User: The target is an exosome protein from Nitrososphaerota, possibly a single domain of it: MVTKINLKIEIIVHATEDYQKMSDSLCDMFEIESSEITKKEFSGHFGNPILMLHIQMKNKRAEGLIKKLISTISRDDVKDLLAGMDERISDSTLYLRFSKQNFVKKTLTFQEKDPVRIMIFTPVYIKKNVVKTYKKLLESNCNFLT

The starting design is a 66-residue minibinder: SEELARQAGNAEAILIPRYRAQGLSAEEAWEQFVEAFRRYAGPQANDEAFVEELRKSFFELWEEDQ

Modelled complex:
Amino acid sequence: MVTKINLKIEIIVHATEDYQKMSDSLCDMFEIESSEITKKEFSGHFGNPILMLHIQMKNKRAEGLIKKLISTISRDDVKDLLAGMDERISDSTLYLRFSKQNFVKKTLTFQEKDPVRIMIFTPVYIKKNVVKTYKKLLESNCNFLT
Amino acid sequence: SEELARQAGNAEAILIPRYRAQGLSAEEAWEQFVEAFRRYAGPQANDEAFVEELRKSFFELWEEDQ
């Protein structure tokens, strides 16, 4: 059975933040090359420049990143994710939000405000099964099952 | 290694609810889990002290998953 996955990473880099540190963590933690990062510049609320980083990957590569996520976060965060997964799903997409400050230190810690945002989508044909589908996606991507 | 221990502990937390949903007893679930661990870890699975610590944490997590 072929698992279809679309995974996106979005990071907002404010004018006071270091793009190179973000890029280094993306490479070191997720094996994302600089050429894969799409940069889009916006004007913020007061006209200050804001850079949005966007990365997209699919299928096998997305599975690899999911394995890295669940092997890197703390056991308590794994338990919280599984217990509260419905709260992280919107429009059949699983949203994982990590601390940007800890991410530049190559650590993954959940944080809602100003995050490294990771969006994971896989087809869910029956809406009531969305939580079950994403729990199974995580289970399938434990290193011990593969 | 510390990386292997973290991976194993996270895998326990993820897989125990699945084993319960399958109707396995704690012992049946441990047998499936430790078999998968031995396949994954290769020579590090020969460290009997590590496997025994993993067994202890597995049963502790099993009881906590109520």

Where does it sit on the target?

Advisor: Its three helices lie at a site of helices and loops, spanning target residues I70 to L82 and L138 to L145. All structures and outcomes here are computed predictions about that interface, not measurements.

User: The first candidate is A11->L, in binder helix 1, where alanine rests against target F144. Is that a predicted gain or loss for binding?

Advisor: Seemingly a large loss. The binder has no reliable placement, perhaps because the space beside F144 is too tight for leucine.

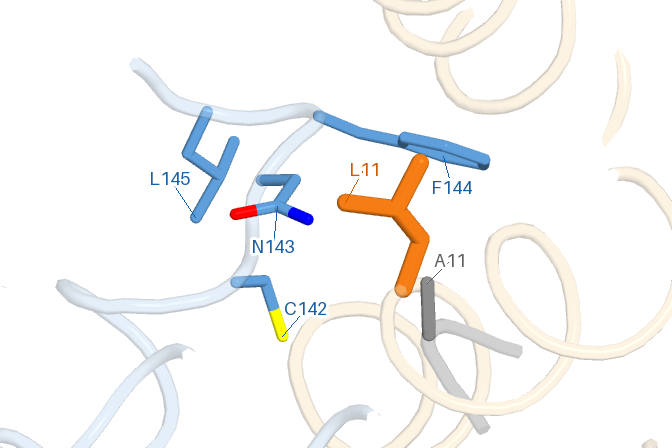
A11->L overlaid on the earlier pose, with the old side chain gray, the new one orange, and target C142 to L145 blue. The close-ups each come from a single predicted structure, whose polar contacts are dashed; the description keeps to bonds found in a majority of the models.

User: Binder R18, in helix 1, grazes target E139 and L145. Is R18->W deleterious, advantageous or neutral?

Advisor: It is predicted to be neutral, so it is not kept. Tryptophan lies against E139, apparently adding little at this edge of the site.

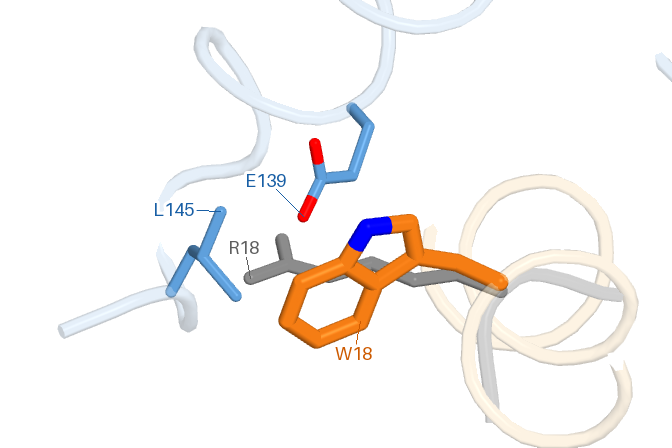
R18->W beside target E139 and L145.

User: In helix 1, binder N10 hydrogen-bonds to the target backbone at I70, I73 and R75 and touches V78, while A11 meets target F144. How does N10->L/A11->F change binding?

Advisor: It sharply erodes predicted binding. No dependable pose emerges. Lost hydrogen bonds and crowding by the ring could both contribute.

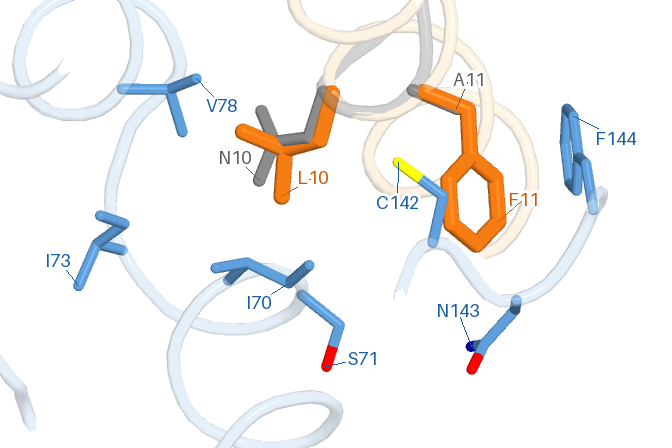
N10->L/A11->F overlaid on the earlier pose, near target I70, I73, V78 and F144.

User: Binder L15, in helix 1, touches target C142 and L145, and F37, in helix 2, touches target F144. Up, down or flat after L15->F/F37->Y?

Advisor: Flat, as modelled, so neither is kept. Both retain their partners, and F15 also reaches F144. Binder R6 meets target S71 and binder R18 forms a salt bridge with E139, but binder I14 leaves target I70. These changes may cancel out.

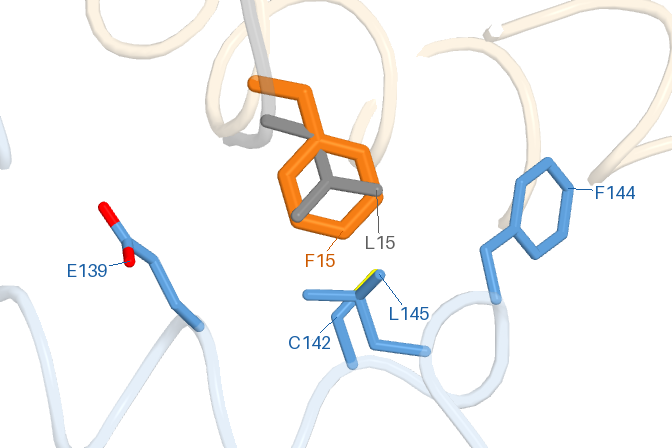
L15->F among target E139, C142, F144 and L145.

User: Is N10->L alone, replacing the asparagine bonded to the target backbone, a gain or a loss?

Advisor: A predicted loss, with the placement uncertain. Leucine is similar in size, but lacks the amide that probably anchors helix 1.

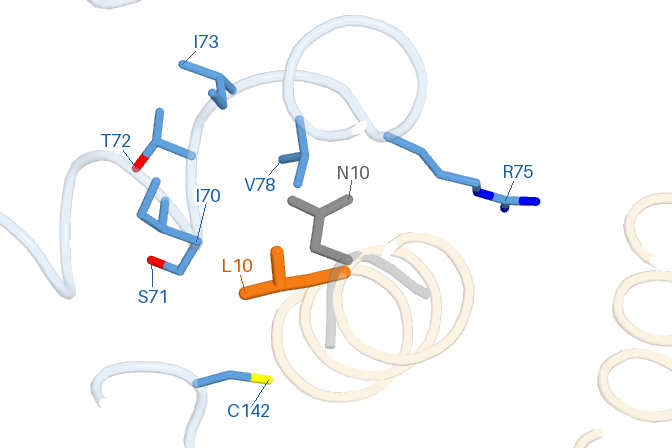
N10->L beside target I70, I73, R75 and V78.

User: Binder A36, in helix 2, brushes target F144, and L61, in helix 3, leans on target R75. Is A36->M/L61->S harmful or helpful?

Advisor: It is predicted to be very harmful, leaving no trustworthy pose. Methionine may crowd the interface, or serine may remove support from R75, but the effects cannot be separated.

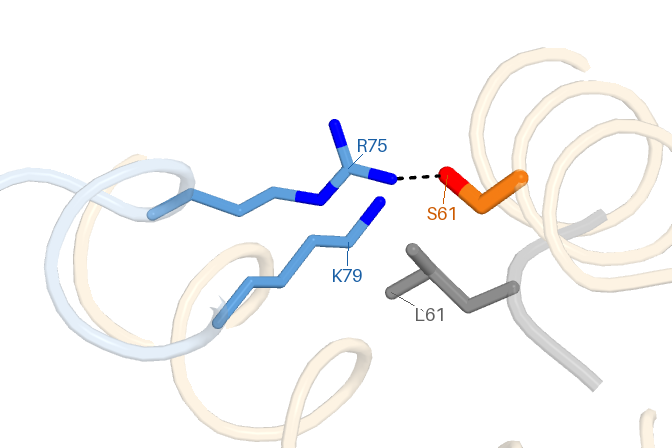
L61->S near target R75 and K79.

User: Binder I14, in helix 1, nestles against target I70, V78 and E139. Briefly, what does I14->H do?

Advisor: It greatly weakens predicted binding, and the binder finds no clear position. A polar ring probably suits this largely hydrophobic pocket poorly.

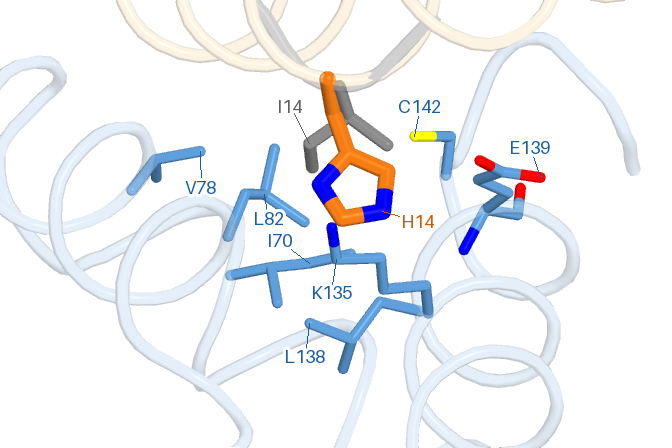
I14->H overlaid on the earlier pose, among target I70, V78, L82, L138 and E139.

User: Up, down or flat after A36->P, at the alanine that skims target F144?

Advisor: Up, by prediction, and this becomes the current lead. Proline only brushes target L145. Binder A11, I14 and L15 gain contacts with target C142, L138 and E139 respectively, while binder L15 and Y40 lose their packing against L145 and N143. Proline restricts the backbone, so it may reshape helix 2 and let helix 1 settle closer.

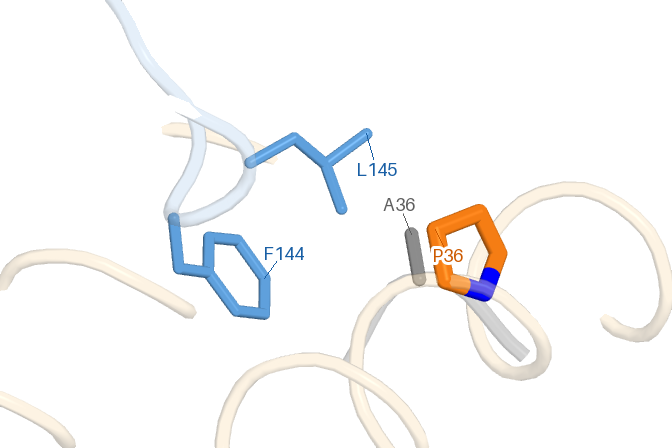
A36->P beside target F144 and L145.

User: Binder E12, in helix 1, has no consistent target partner. On the current lead, is E12->M a gain or a loss?

Advisor: A predicted loss. Methionine finds no partner either. Binder L15 loses target C142, and binder Y40 trades target L145 for N143, suggesting an indirect effect.

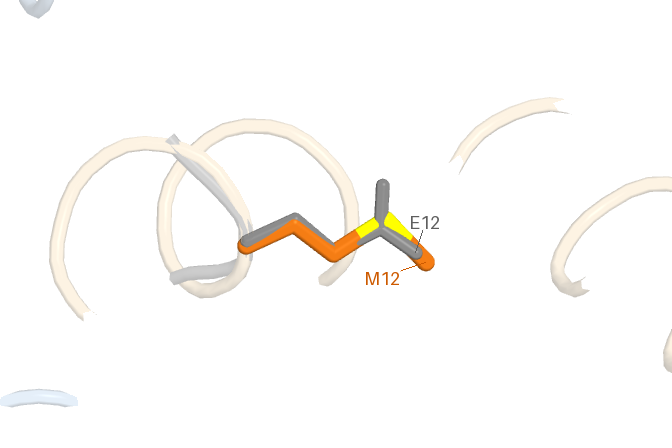
E12->M, with no target residue near enough to draw.

User: Binder L15 now touches target E139 and C142. Is L15->F deleterious or advantageous?

Advisor: Deleterious, as computed. The ring keeps both and adds L145, but binder I14 loses target I70 and L138. I14 also loses I70 in the neutral L15->F/F37->Y candidate, so the ring may displace it, at a cost that depends on the surrounding sequence.

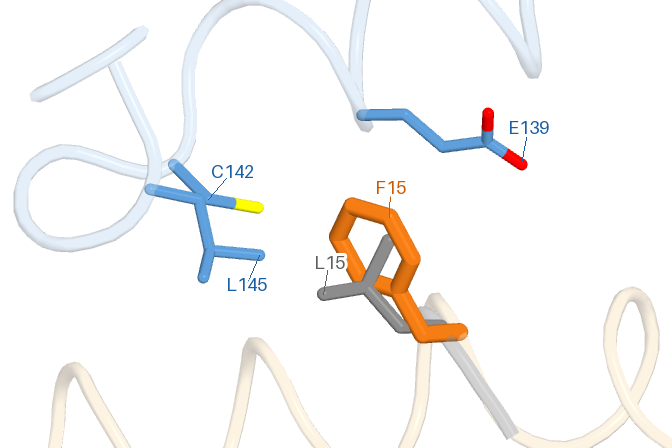
L15->F beside target E139, C142 and L145.

User: Binder E3, in helix 1, just reaches target K68, and P36 just reaches target L145. How does E3->Y/P36->F change binding?

Advisor: It severely erodes predicted binding, with no settled pose. Replacing the helpful proline with a bulky ring is a plausible cause, though tyrosine may contribute.

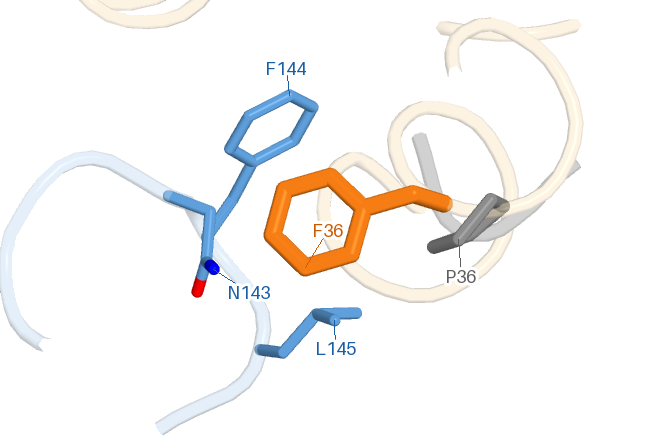
P36->F overlaid on the earlier pose, near target N143, F144 and L145.

User: Binder F37 sits against target F144. Up, down or flat after F37->I?

Advisor: Flat in the prediction, so F37 stays. Isoleucine holds the contact, and binder L4 also reaches F144. An aromatic ring seems unnecessary here.

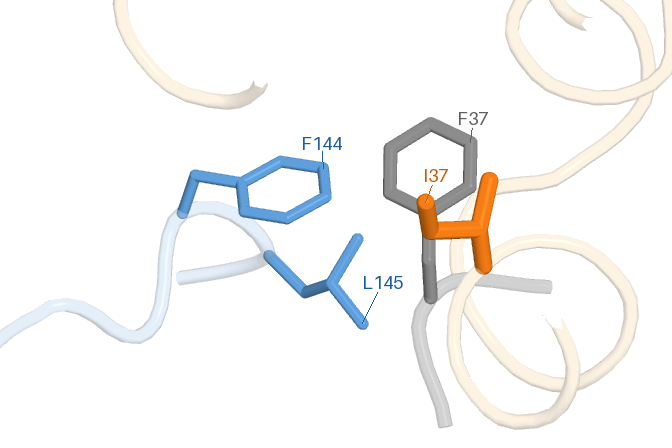
F37->I beside target F144 and L145.

User: In the current lead, N10 bonds to the target backbone at I70 and I73 and touches V78. Is N10->L a gain or a loss here?

Advisor: A large predicted loss, with no reliable docking. The lead carrying P36 apparently still depends on that amide.

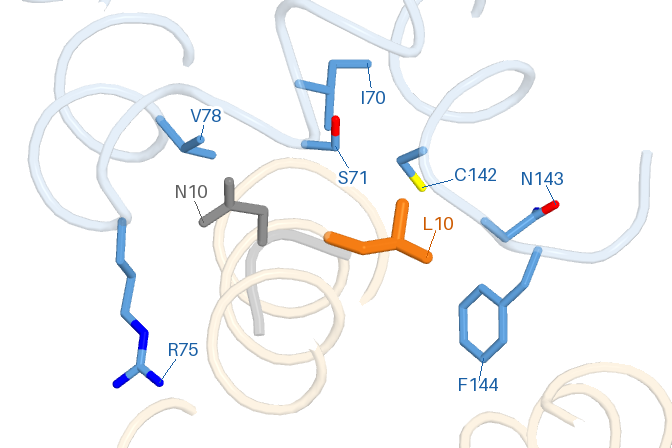
N10->L overlaid on the earlier pose, near target I70, R75 and V78.

User: N10->L/L15->I changes that same asparagine and the leucine against target E139 and C142. Is it harmful or helpful?

Advisor: Very harmful to predicted binding. The pose is unresolved. The missing amide could explain this alone, so isoleucine's own effect is unknown.

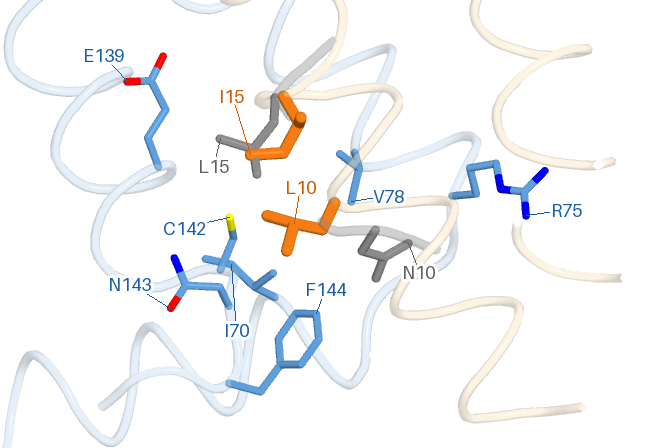
N10->L/L15->I overlaid on the earlier pose, near target I70, V78, E139 and C142.

User: Neither binder E12 nor A45, in a binder loop, steadily touches the target. How does E12->M/A45->G change binding?

Advisor: It greatly boosts predicted binding, and both swaps join the current lead. Neither new residue has a steady target partner. Binder L15 gains target N143 and P36 gains target F144, while Y40 loses target L145. Since E12->M alone does worse, glycine appears to make the difference, perhaps by letting the loop bend more freely. Whether it needs M12 is untested, and the contacts do not explain so large a gain.

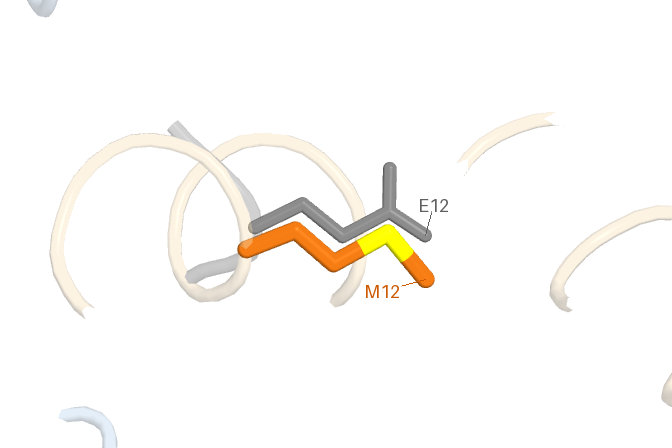
E12->M, with no target residue within drawing range.

User: Binder N10 now bonds to target R75 as well as the I70 and I73 backbone, and Y40, in helix 2, rests on target F144. Up, down or flat after N10->L/Y40->E?

Advisor: Far down, as predicted, with no convincing placement. The amide is gone again, and a charge beside F144 may add to the damage, though that is not isolated.

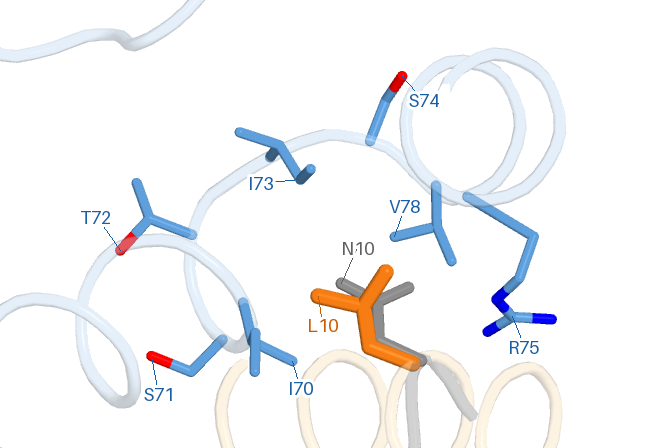
N10->L overlaid on the earlier pose, near target I70, I73, R75 and V78.

User: Which design comes out best overall?

Advisor: The one carrying E12->M/A36->P/A45->G, with a confidently modelled interface and predicted binding far better than at the start: SEELARQAGNAMAILIPRYRAQGLSAEEAWEQFVEPFRRYAGPQGNDEAFVEELRKSFFELWEEDQ

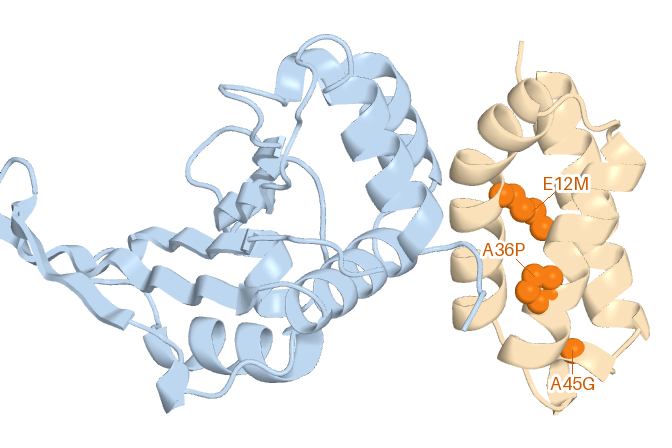
The final complex, with the target pale blue, the binder pale orange, and E12->M/A36->P/A45->G marked as orange spheres.

User: What does this target want from a binder?

Advisor: The predictions favor an interface built on helix 1: asparagine at 10 to hydrogen-bond with the target backbone, a small alanine at 11 against target F144, and hydrophobic isoleucine at 14 among target I70, V78, L82 and L138. Leucine at 15 is safer than phenylalanine.

Binder F33, P36, F37 and Y40 surround target F144 with nonpolar surface, and position 37 also accepts isoleucine. Binder E64 forms a salt bridge with target K79, though its value is untested. Proline at 36 and glycine at 45, the latter alongside M12, are favored, probably for their effect on backbone shape.

The predictions argue against leucine at 10, bulk at 11, histidine at 14, and M12 without G45.